User: The target is a SnoaL-like domain-containing protein from bacteria, and the binder is a nanobody. No assay stands behind any of this: the structures and every effect on binding are computed by a model.
Target sequence: MTATSEWLDGYLTAWRTKDADDIRAIFTDDAEYLFHPYDAEPLRGIDAIIASWQEPEPAEPVVDFEVLIEDDRLGIVRGRTEYPGHATYLNLWEVHLAGDGRARRFVEWYMTVPDDDDAAVAAGATGGDVTS
Starting nanobody, the first template, numbered straight along the chain: QVQLVEYGGGSVQAGGYLRLSCVASGSISSFNAMGWYRQAPGKERELVASIFSDGKTYYADSVKGRFTISRDNAKNTVYLQMNSLKPEDTAVYYCAAIRGSPLRYDYWGQGTQVTVSS

Modelled complex:
């Protein structure tokens, strides 16, 4: 187990449990949580992060994440978050690790998966009625 | 900095209707989703409805078929049409914006009171 892979296991546990102690186990007390690169208004500090994570999600997600590359201070995590009946997100995370293995800074990069109809229209394919 | 302001709350009799609006100070098209939450006295805040950037919607079971969420990107506004109101719909209603994935709320409005009398 690498430092980033242990962190990722902790993140997925905390995501599932929403338990404050599980969230504290993966973020430093002064951590910054950026929703996108260069986010001017990140969540600052563990209390803000816990409050945000404990809000209900619209559905239970199906997730698949892996460590793509890492060194002593930075892990890059790639993954997918599917909300059934809602959007699917493709994720690339910067995980900036402190010496104790908690993240001091977390930066989320994401994109949504295009609709099947949009992909078919863009490619010129037809499989049925094209919307919008 | 995005600010959200709710309008349209008030008092109605059971079976009545109200339309809430949430006006954003910036473009709402950049959010992954926006939603309406409500909190009755002594209760936890609960999700009522959400609308995603691709237009998909989600409703709590307690409001499904009675409430409709919609958005107007040109006016930076999200609406909640509330029909067939019941006394149990009485609450403060909050607008919220969701930026990231997984869905993490970052911006909240101040809330607007809805009171439904029997």
């Amino acid at each position: 187990m690498t430092a980033t892979s242990e962190w990722l296991d902790g993140y997925l546990t905390a995501w599932r449990t929403k338990d404050a102690d599980d969230i504290r186990a993966i973020f430093t007390d002064d951590a910054e949580y950026l929703f996108h690169p260069y986010d001017a208004e990140p969540l600052r500090g563990i209390d803000a992060i816990i409050a945000s994570w404990q809000e209900p999600e619209p559905a239970e997600p199906v997730v698949d994440f892996e460590v793509l590359i890492e060194d002593d201070r930075l892990g890059i995590v790639r993954g997918r978050t599917e909300y059934p009946g809602h959007a699917t997100y493709l994720n690339l995370w910067e995980v900036h690790l402190a010496g104790d293995g908690r993240a001091r800074r977390f930066v989320e990069w994401y994109m949504t998966v295009p609709d099947d109809d949009d992909a078919a229209v863009a490619a010129g394919a037809t499989g049925g009625d094209v919307t919008s | 900095q995005v600010q959200l302001v709710e309008y349209g709350g008030g008092s109605v009799q059971a079976g009545g209707y109200l339309r809430l609006s949430c006006v954003a100070s910036g473009s709402i098209s950049s959010f992954n989703a926006m939603g309406w939450y409500r909190q009755a006295p002594g209760k936890e805040r609960e999700l009522v409805a959400s609308i995603f950037s691709d237009g998909k919607t989600y409703y709590a079971d307690s409001v499904k078929g009675r409430f409709t969420i919609s958005r107007d990107n040109a006016k930076n506004t999200v609406y909640l049409q509330m029909n067939s109101l019941k006394p149990e719909d009485t609450a403060v209603y909050y607008c919220a914006a969701i930026r990231g994935s997984p869905l993490r709320y970052d911006y909240w409005g101040q809330g607007t009171q809805v009171t439904v009398s029997s």

User: The first mutant carries two neighboring CDR3 swaps, G100P and S101H. Judge this variant: is binding to the target predicted to drop?

Advisor: Yes, it is predicted to drop. In the template, the binder's Gly100 only grazes the target's Phe35, Glu108 and Tyr110. Ser101 does far more: it lies against the target's Tyr89 and Tyr110, hydrogen-bonds to Asn91, and uses its backbone to bond to Glu108. With both swaps in place the model cannot settle how the loop sits, so no new contacts can be read. One likely reason is size, since proline and histidine are both bulkier than the residues they replace. The template stays as it was.

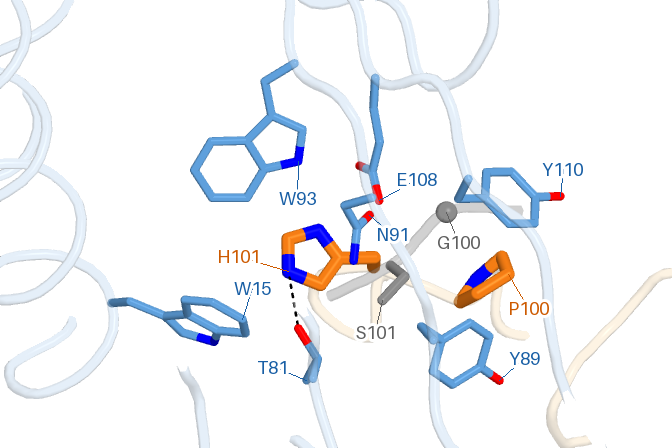
G100P and S101H, with the old side chains in gray, the new ones in orange and target residues including Tyr89, Asn91, Glu108 and Tyr110 in blue. In every panel, a dashed line is a polar contact in that particular model; the text counts only contacts that most of the models share.

User: Next, R99K and Y105W, both in CDR3. Would this pair be expected to hurt the binder's grip on the target?

Advisor: No, it is predicted to improve it. Lys99 keeps everything Arg99 had: contact with the target's Phe35, a salt bridge to Asp39, a side-chain hydrogen bond to the backbone of Glu41, and a backbone bond to Tyr110. At 105, Tyr lies against the target's Glu55 and its backbone bonds to Ser52; Trp105 gives those up and rests on Pro56 instead. Elsewhere, the binder's Lys56 gains a salt bridge to Asp115, and Ser101 adds a hydrogen bond to Glu108. A broad aromatic ring against a proline is a plausible source of the gain, but the two swaps are not separated. Both go into the template.

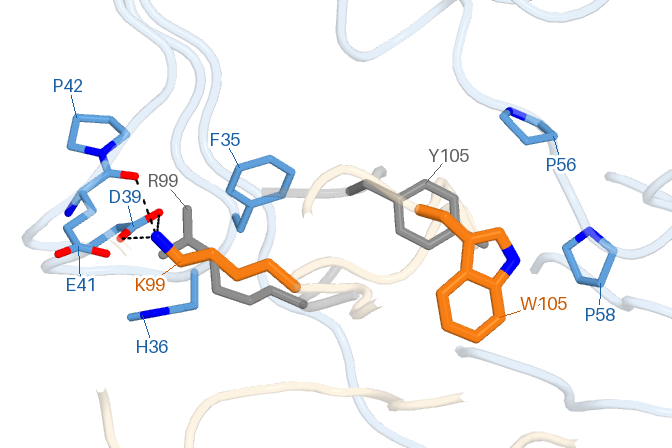
R99K and Y105W, shown with the target's Phe35, Asp39, Glu41, Pro56 and Pro58.

User: Now Y58R in CDR2 with L103D in CDR3. Does this mutant make the binder stick better to the target, by prediction?

Advisor: No, the model expects binding to become far worse. Tyr58 lies against the target's His86. Leu103 fills a mostly greasy spot formed by Pro58, Tyr83 and Tyr89, and its backbone bonds to Tyr83. The mutant gets no settled placement, so what Arg58 and Asp103 would touch is unknown. The loss probably owes something to a charged aspartate replacing an oily leucine, though Y58R may contribute too. Neither swap is kept.

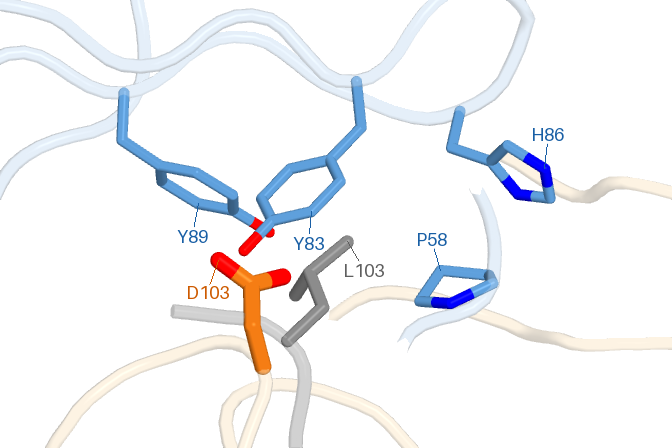
L103D, laid onto the earlier design's pose, near the target's Pro58, Tyr83, His86 and Tyr89.

User: The same CDR2 position again, Y58H, this time with P102H in CDR3. Judge this variant: is binding predicted to drop?

Advisor: No, it is predicted to climb. His58 still rests on the target's His86, so little changes there. Position 102 changes a lot. Pro102 only lies against Trp15 and Glu108, while His102 hydrogen-bonds to Tyr11 and Glu108, also touches Trp15 and Trp93, and bonds through its backbone to Tyr83. The binder's Arg104 gains hydrogen bonds to Ser52 as well. Histidine can both bond and lie against aromatic rings, which may be why it suits this patch, but the pair is scored together. Both swaps join the template.

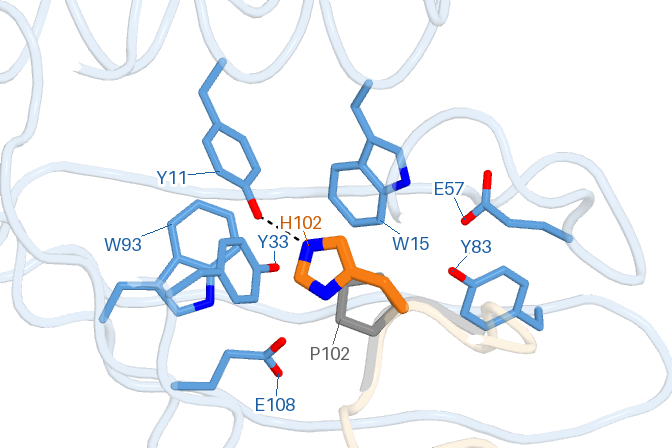
P102H among the target's Tyr11, Trp15, Tyr83, Trp93 and Glu108.

User: Next come S101K and L103W, either side of that new His102. Would they be expected to hurt the binder's grip?

Advisor: Yes, they are predicted to weaken it badly. Ser101 now bonds to both Asn91 and Glu108 of the target while lying against Tyr89 and Tyr110, and Leu103 sits against Pro58, Tyr83 and Tyr89. With the swaps, the model finds no placement it trusts. Lysine's charge could in principle suit Glu108, so charge alone does not account for the result; both new side chains are much larger, and crowding is the likelier problem. The template is unchanged.

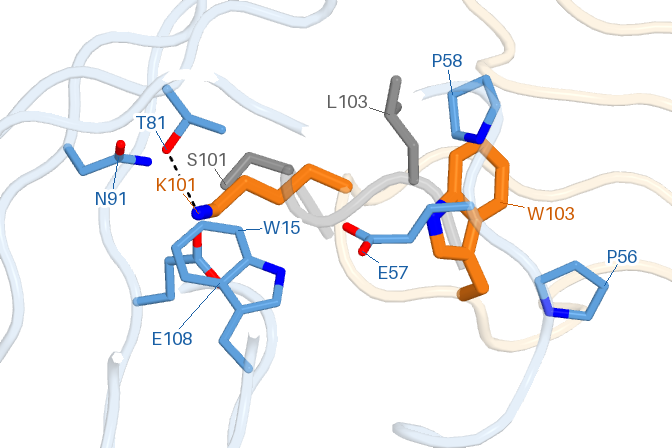
S101K and L103W, with the target's Pro58, Thr81, Asn91 and Glu108 among the residues drawn.

User: A smaller change at that serine, S101T, together with G100D. Does this mutant make the binder stick better, by prediction?

Advisor: No, binding is predicted to be far worse. Thr101 keeps a hydroxyl and adds only a little bulk, yet the pair leaves the model without a clear pose. Gly100 sits lightly beside the target's Glu108, so a negative aspartate there may be repelled. That is an inference, and the threonine cannot be cleared of blame. Gly100 and Ser101 both stay.

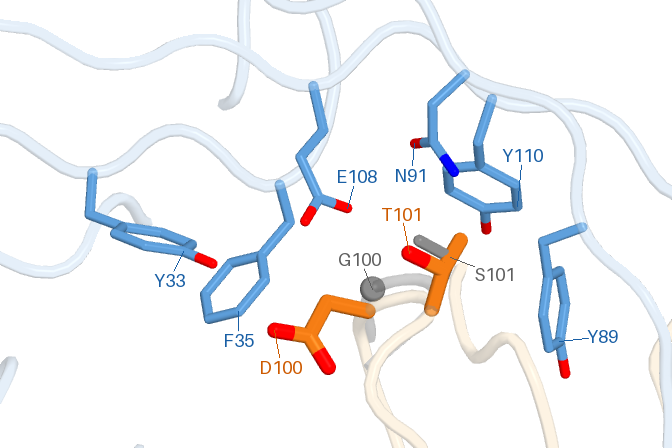
S101T and G100D near the target's Phe35, Tyr89, Asn91, Glu108 and Tyr110.

User: Then the opposite charge at the glycine, G100R, with S30E in CDR1. Judge this variant: is binding predicted to drop?

Advisor: Yes, and by a wide margin. Ser30 has no steady contact with the target, so the template offers no direct explanation for an effect there. Gly100 grazes Phe35, Glu108 and Tyr110. Arginine might be expected to welcome Glu108, yet the model cannot place this mutant. Arginine's length in a spot filled by a residue with no side chain is one possible cause. The template carries on without either swap.

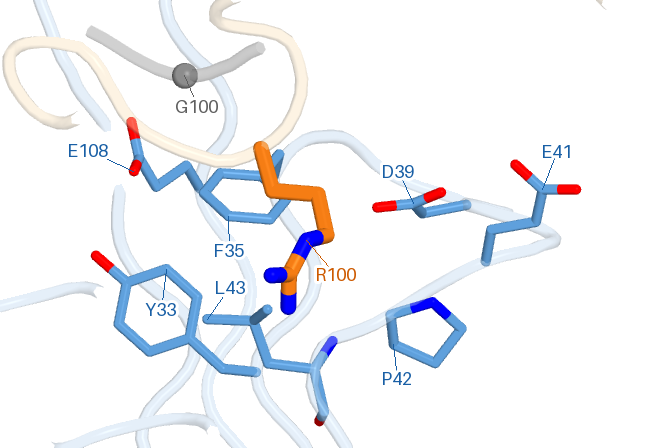
G100R, laid onto the earlier design's pose, near the target's Phe35, Asp39, Glu41 and Glu108.

User: Away from CDR3 now: N32W in CDR1 and F52V in CDR2. Would these be expected to hurt the binder's grip on the target?

Advisor: Yes, the predicted loss is large. Asn32 hydrogen-bonds to the target's Tyr89 and lies against both Tyr89 and Tyr110. Phe52 makes only slight contact with Tyr89 in this template. The mutant has no dependable pose. Tryptophan is much bulkier than asparagine and lacks its amide, which may cost the polar contact with Tyr89, but the valine swap is in the same mutant. Asn32 and Phe52 remain.

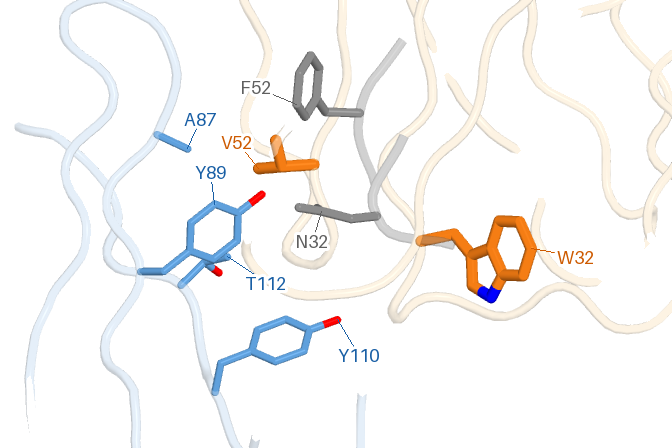
N32W and F52V beside the target's Ala87, Tyr89, Tyr110 and Thr112.

User: Back in CDR3, G100F comes with D106G. Does this mutant make the binder stick better, by prediction?

Advisor: No, it is predicted to bind far worse. Asp106 hydrogen-bonds to the target's Ser52 and rests against it; glycine has no side chain with which to do either. Gly100, by contrast, has only its faint contacts to lose, and phenylalanine brings a large ring. The model settles on no pose, so the share of each swap stays unknown. The template does not change.

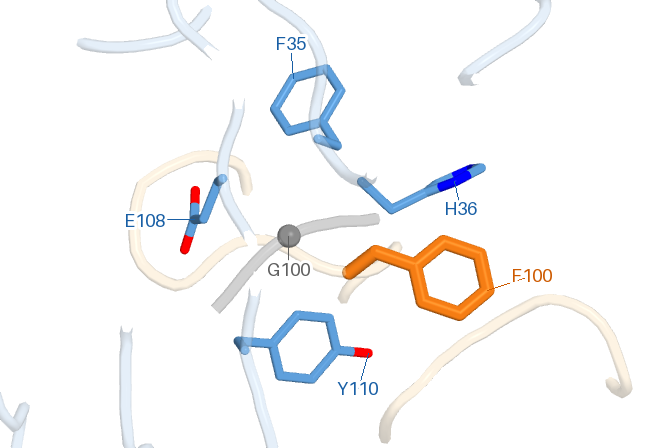
G100F near the target's Phe35, His36, Glu108 and Tyr110.

User: S101D and R104A, also in CDR3. Judge this variant: is binding predicted to drop?

Advisor: Yes, it is predicted to drop steeply. Arg104 hydrogen-bonds to the target's Tyr33 and Ser52, including the backbone of Ser52, and lies against Trp53. Alanine is too short and nonpolar to replace those bonds. Ser101 bonds to Asn91 and Glu108, and an aspartate would place a negative charge by that glutamate. No reliable pose emerges, and the two losses cannot be told apart. Both original residues stay.

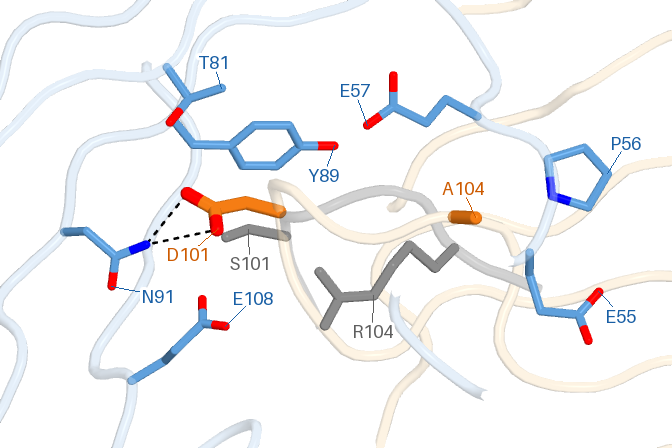
S101D and R104A, with the target's Glu55, Glu57, Asn91 and Glu108 among the residues drawn.

User: H58Y puts tyrosine back in CDR2, and I98A shortens a CDR3 side chain. Would this pair be expected to hurt the binder's grip?

Advisor: No, it is predicted to improve it by a wide margin. The direct contacts do not explain the size of that gain. Tyr58 rests on the target's His86 just as His58 did, and neither Ile98 nor Ala98 has a steady target contact. Changes appear elsewhere: the binder's Phe52 now lies against His86 and Ala87, and Trp105 forms a backbone-to-backbone bond with Pro56. Against that, Lys99 loses its backbone bond to Tyr110, and His102 loses contact with Tyr11. Both swaps enter the template.

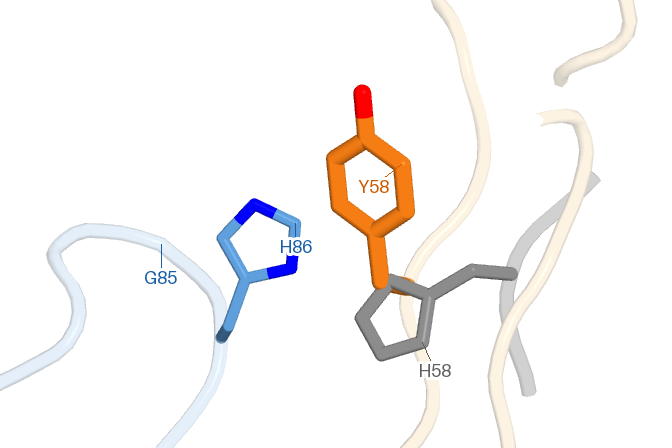
H58Y beside the target's Gly85 and His86.

User: Y58F then removes that tyrosine's hydroxyl, and D106E lengthens an acid in CDR3. Does this mutant make the binder stick better, by prediction?

Advisor: No, binding is predicted to stay roughly where it was. Phe58 still lies against the target's His86, which suggests the ring matters more there than the hydroxyl. Glu106 keeps the hydrogen bond to Ser52 and also reaches Phe35, while Arg104 loses its side-chain bonds to Tyr33 and Ser52. With no clear gain, the template keeps Tyr58 and Asp106.

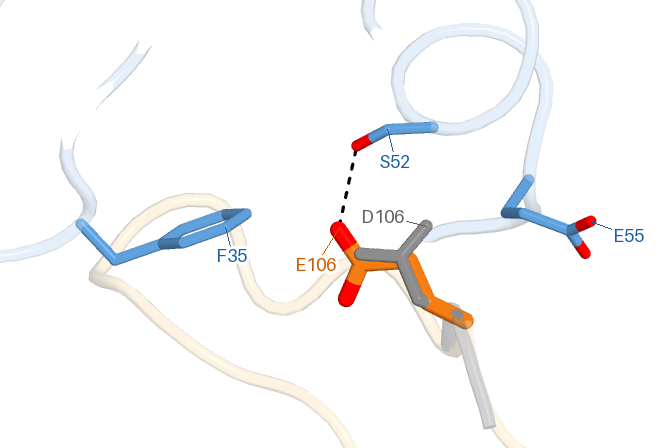
D106E near the target's Phe35, Ser52 and Glu55.

User: Next, D54P in CDR2 with L103I in CDR3. Judge this variant: is binding predicted to drop?

Advisor: No, it is predicted to climb. Ile103 keeps the contacts Leu103 had with the target's Pro58, Tyr83 and Tyr89, and its backbone now bonds to Tyr83. Isoleucine is as oily as leucine and about the same size, so the fit is unsurprising. Pro54 loses the contact Asp54 had with Thr112. Nearby, His102 shifts its bonding from Glu108 to Trp15 and touches Tyr11 again, but gives up Trp93. The pair is carried forward, with the gain belonging to neither swap alone.

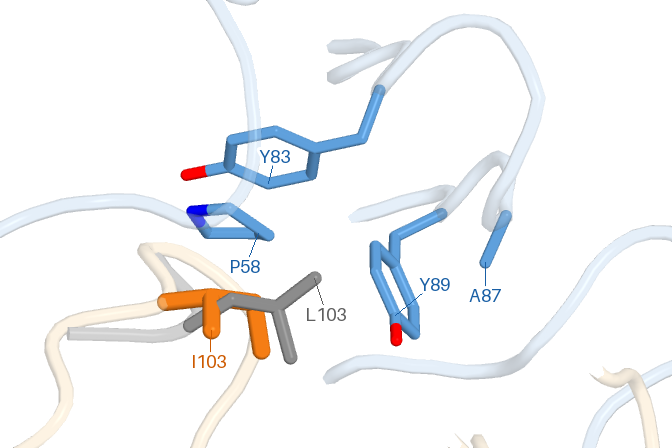
L103I against the target's Pro58, Tyr83, Ala87 and Tyr89.

User: Two CDR2 swaps follow, F52Y and P54F. Would they be expected to hurt the binder's grip on the target?

Advisor: No, they are predicted to improve it. Phe52 lies against the target's Pro58, His86 and Ala87. Tyr52 lets go of Pro58, stays on the other two and adds a hydrogen bond to His86. Pro54 touches nothing steadily, whereas Phe54 rests on Thr112. Trp105 also picks up contact with Glu57. Tyrosine's hydroxyl offers a polar partner for His86, a reasonable but unisolated explanation. Both swaps join the template.

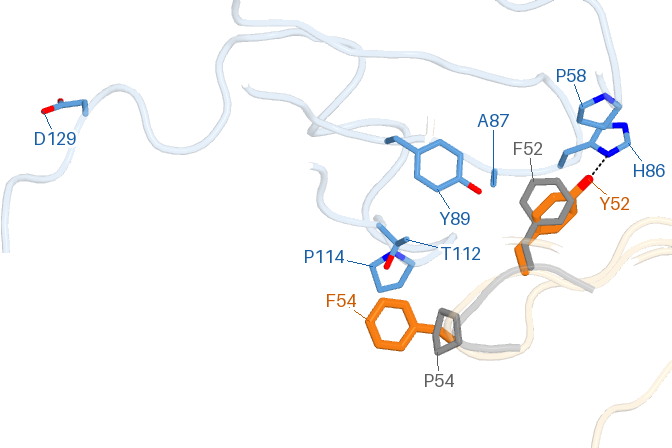
F52Y and P54F near the target's Pro58, His86, Ala87 and Thr112.

User: Y52F reverses one of those, now paired with H102Y in CDR3. Does this mutant make the binder stick better, by prediction?

Advisor: No, binding is predicted to be far worse. Phe52 still touches the target's His86 and Ala87 but loses the hydrogen bond to His86. His102 bonds to Tyr11 and Trp15 and lies against both, as well as Trp53. Tyr102 keeps the contacts with Trp15 and Trp53 and adds Glu57, but loses Tyr11 and both hydrogen bonds. Lost polar contacts at the two sites probably matter, in unknown proportion. Tyr52 and His102 stay.

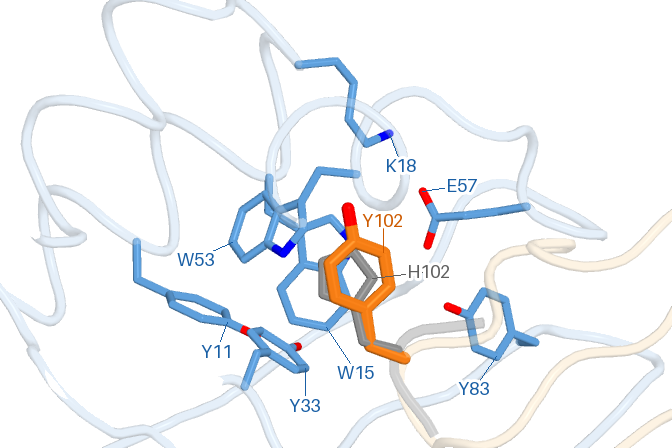
H102Y among the target's Tyr11, Trp15, Trp53 and Glu57.

User: H102R and R104Y, both in CDR3. Judge this variant: is binding predicted to drop?

Advisor: Yes, it is predicted to drop. Arg102 holds on to much of what His102 did, including the hydrogen bond to the target's Tyr11, but not the one to Trp15. Tyr104 bonds to Trp15 and spreads over Lys18, Ser52, Trp53, Glu55 and Glu57, yet loses Arg104's hydrogen bonds to Tyr33 and Ser52. Tyrosine also lacks arginine's positive charge, which may count beside those two glutamates. The template is unchanged.

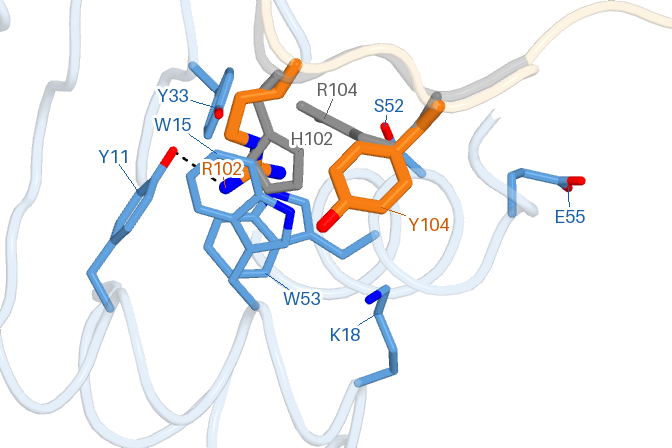
H102R and R104Y near the target's Tyr11, Trp15, Tyr33, Ser52 and Trp53.

User: Y52F again, now with S101Y in CDR3. Would this pair be expected to hurt the binder's grip?

Advisor: Yes, it is predicted to weaken binding greatly. Tyr101 touches more of the target than Ser101 does, adding Thr81 and a hydrogen bond to Trp93. But the bonds to Asn91 and Glu108 go, including the backbone one to Glu108, and Phe52 again lacks the bond to His86. More surface contact evidently does not make up for this in the model, and tyrosine's bulk is a likely cause of the rearrangement. Neither swap is adopted.

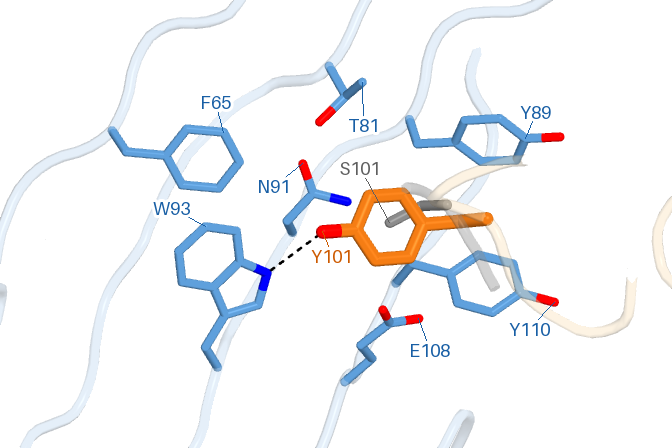
S101Y among the target's Thr81, Tyr89, Asn91, Trp93, Glu108 and Tyr110.

User: Which design is the overall best, and how does it compare with the start?

Advisor: It is the template with Tyr52, Phe54, Ala98, Lys99, His102, Ile103 and Trp105, predicted to bind far better than the starting nanobody.
Final sequence: QVQLVEYGGGSVQAGGYLRLSCVASGSISSFNAMGWYRQAPGKERELVASIYSFGKTYYADSVKGRFTISRDNAKNTVYLQMNSLKPEDTAVYYCAAAKGSHIRWDYWGQGTQVTVSS

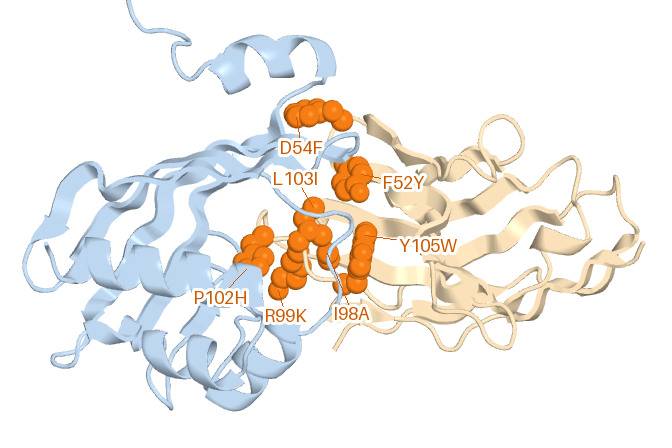
The whole final complex, with the target in pale blue, the binder in pale orange and the side chains that differ from the start as orange spheres.

User: What does this target want from a binder?

Advisor: The predictions favor a CDR3 that carries most of the interface, supported by CDR2 and Asn32.

Keep serine at 101, where it meets the target's Asn91 and Glu108. His, Lys, Thr, Asp and Tyr all appear in losing mutants, though always beside another swap. Keep glycine at 100 with the same caution: Pro, Asp, Arg and Phe all fare badly in pairs.

Position 103 favors a mid-sized oily side chain, Leu or Ile, against Pro58, Tyr83 and Tyr89; the mutants with Asp or Trp there do far worse. Histidine looks best at 102, bonding to Tyr11 and Trp15. Arginine at 104 serves Tyr33, Ser52 and Trp53. An acid at 106 reaches Ser52, and Asp and Glu look interchangeable. Lysine at 99 pairs with Asp39, and tryptophan at 105 covers the stretch from Pro56 to Pro58.

In CDR2, an aromatic ring at 58 suits His86, and tyrosine at 52 adds a hydrogen bond to the same residue. Phenylalanine at 54 rests on Thr112, but that contact seems less essential, since a mutant without it also improves.

What to avoid is bulk or charge at 100 and 101, charge at 103, and trading well-placed hydrogen bonds for broader contact. Most swaps come in pairs, so these are leanings to test one at a time.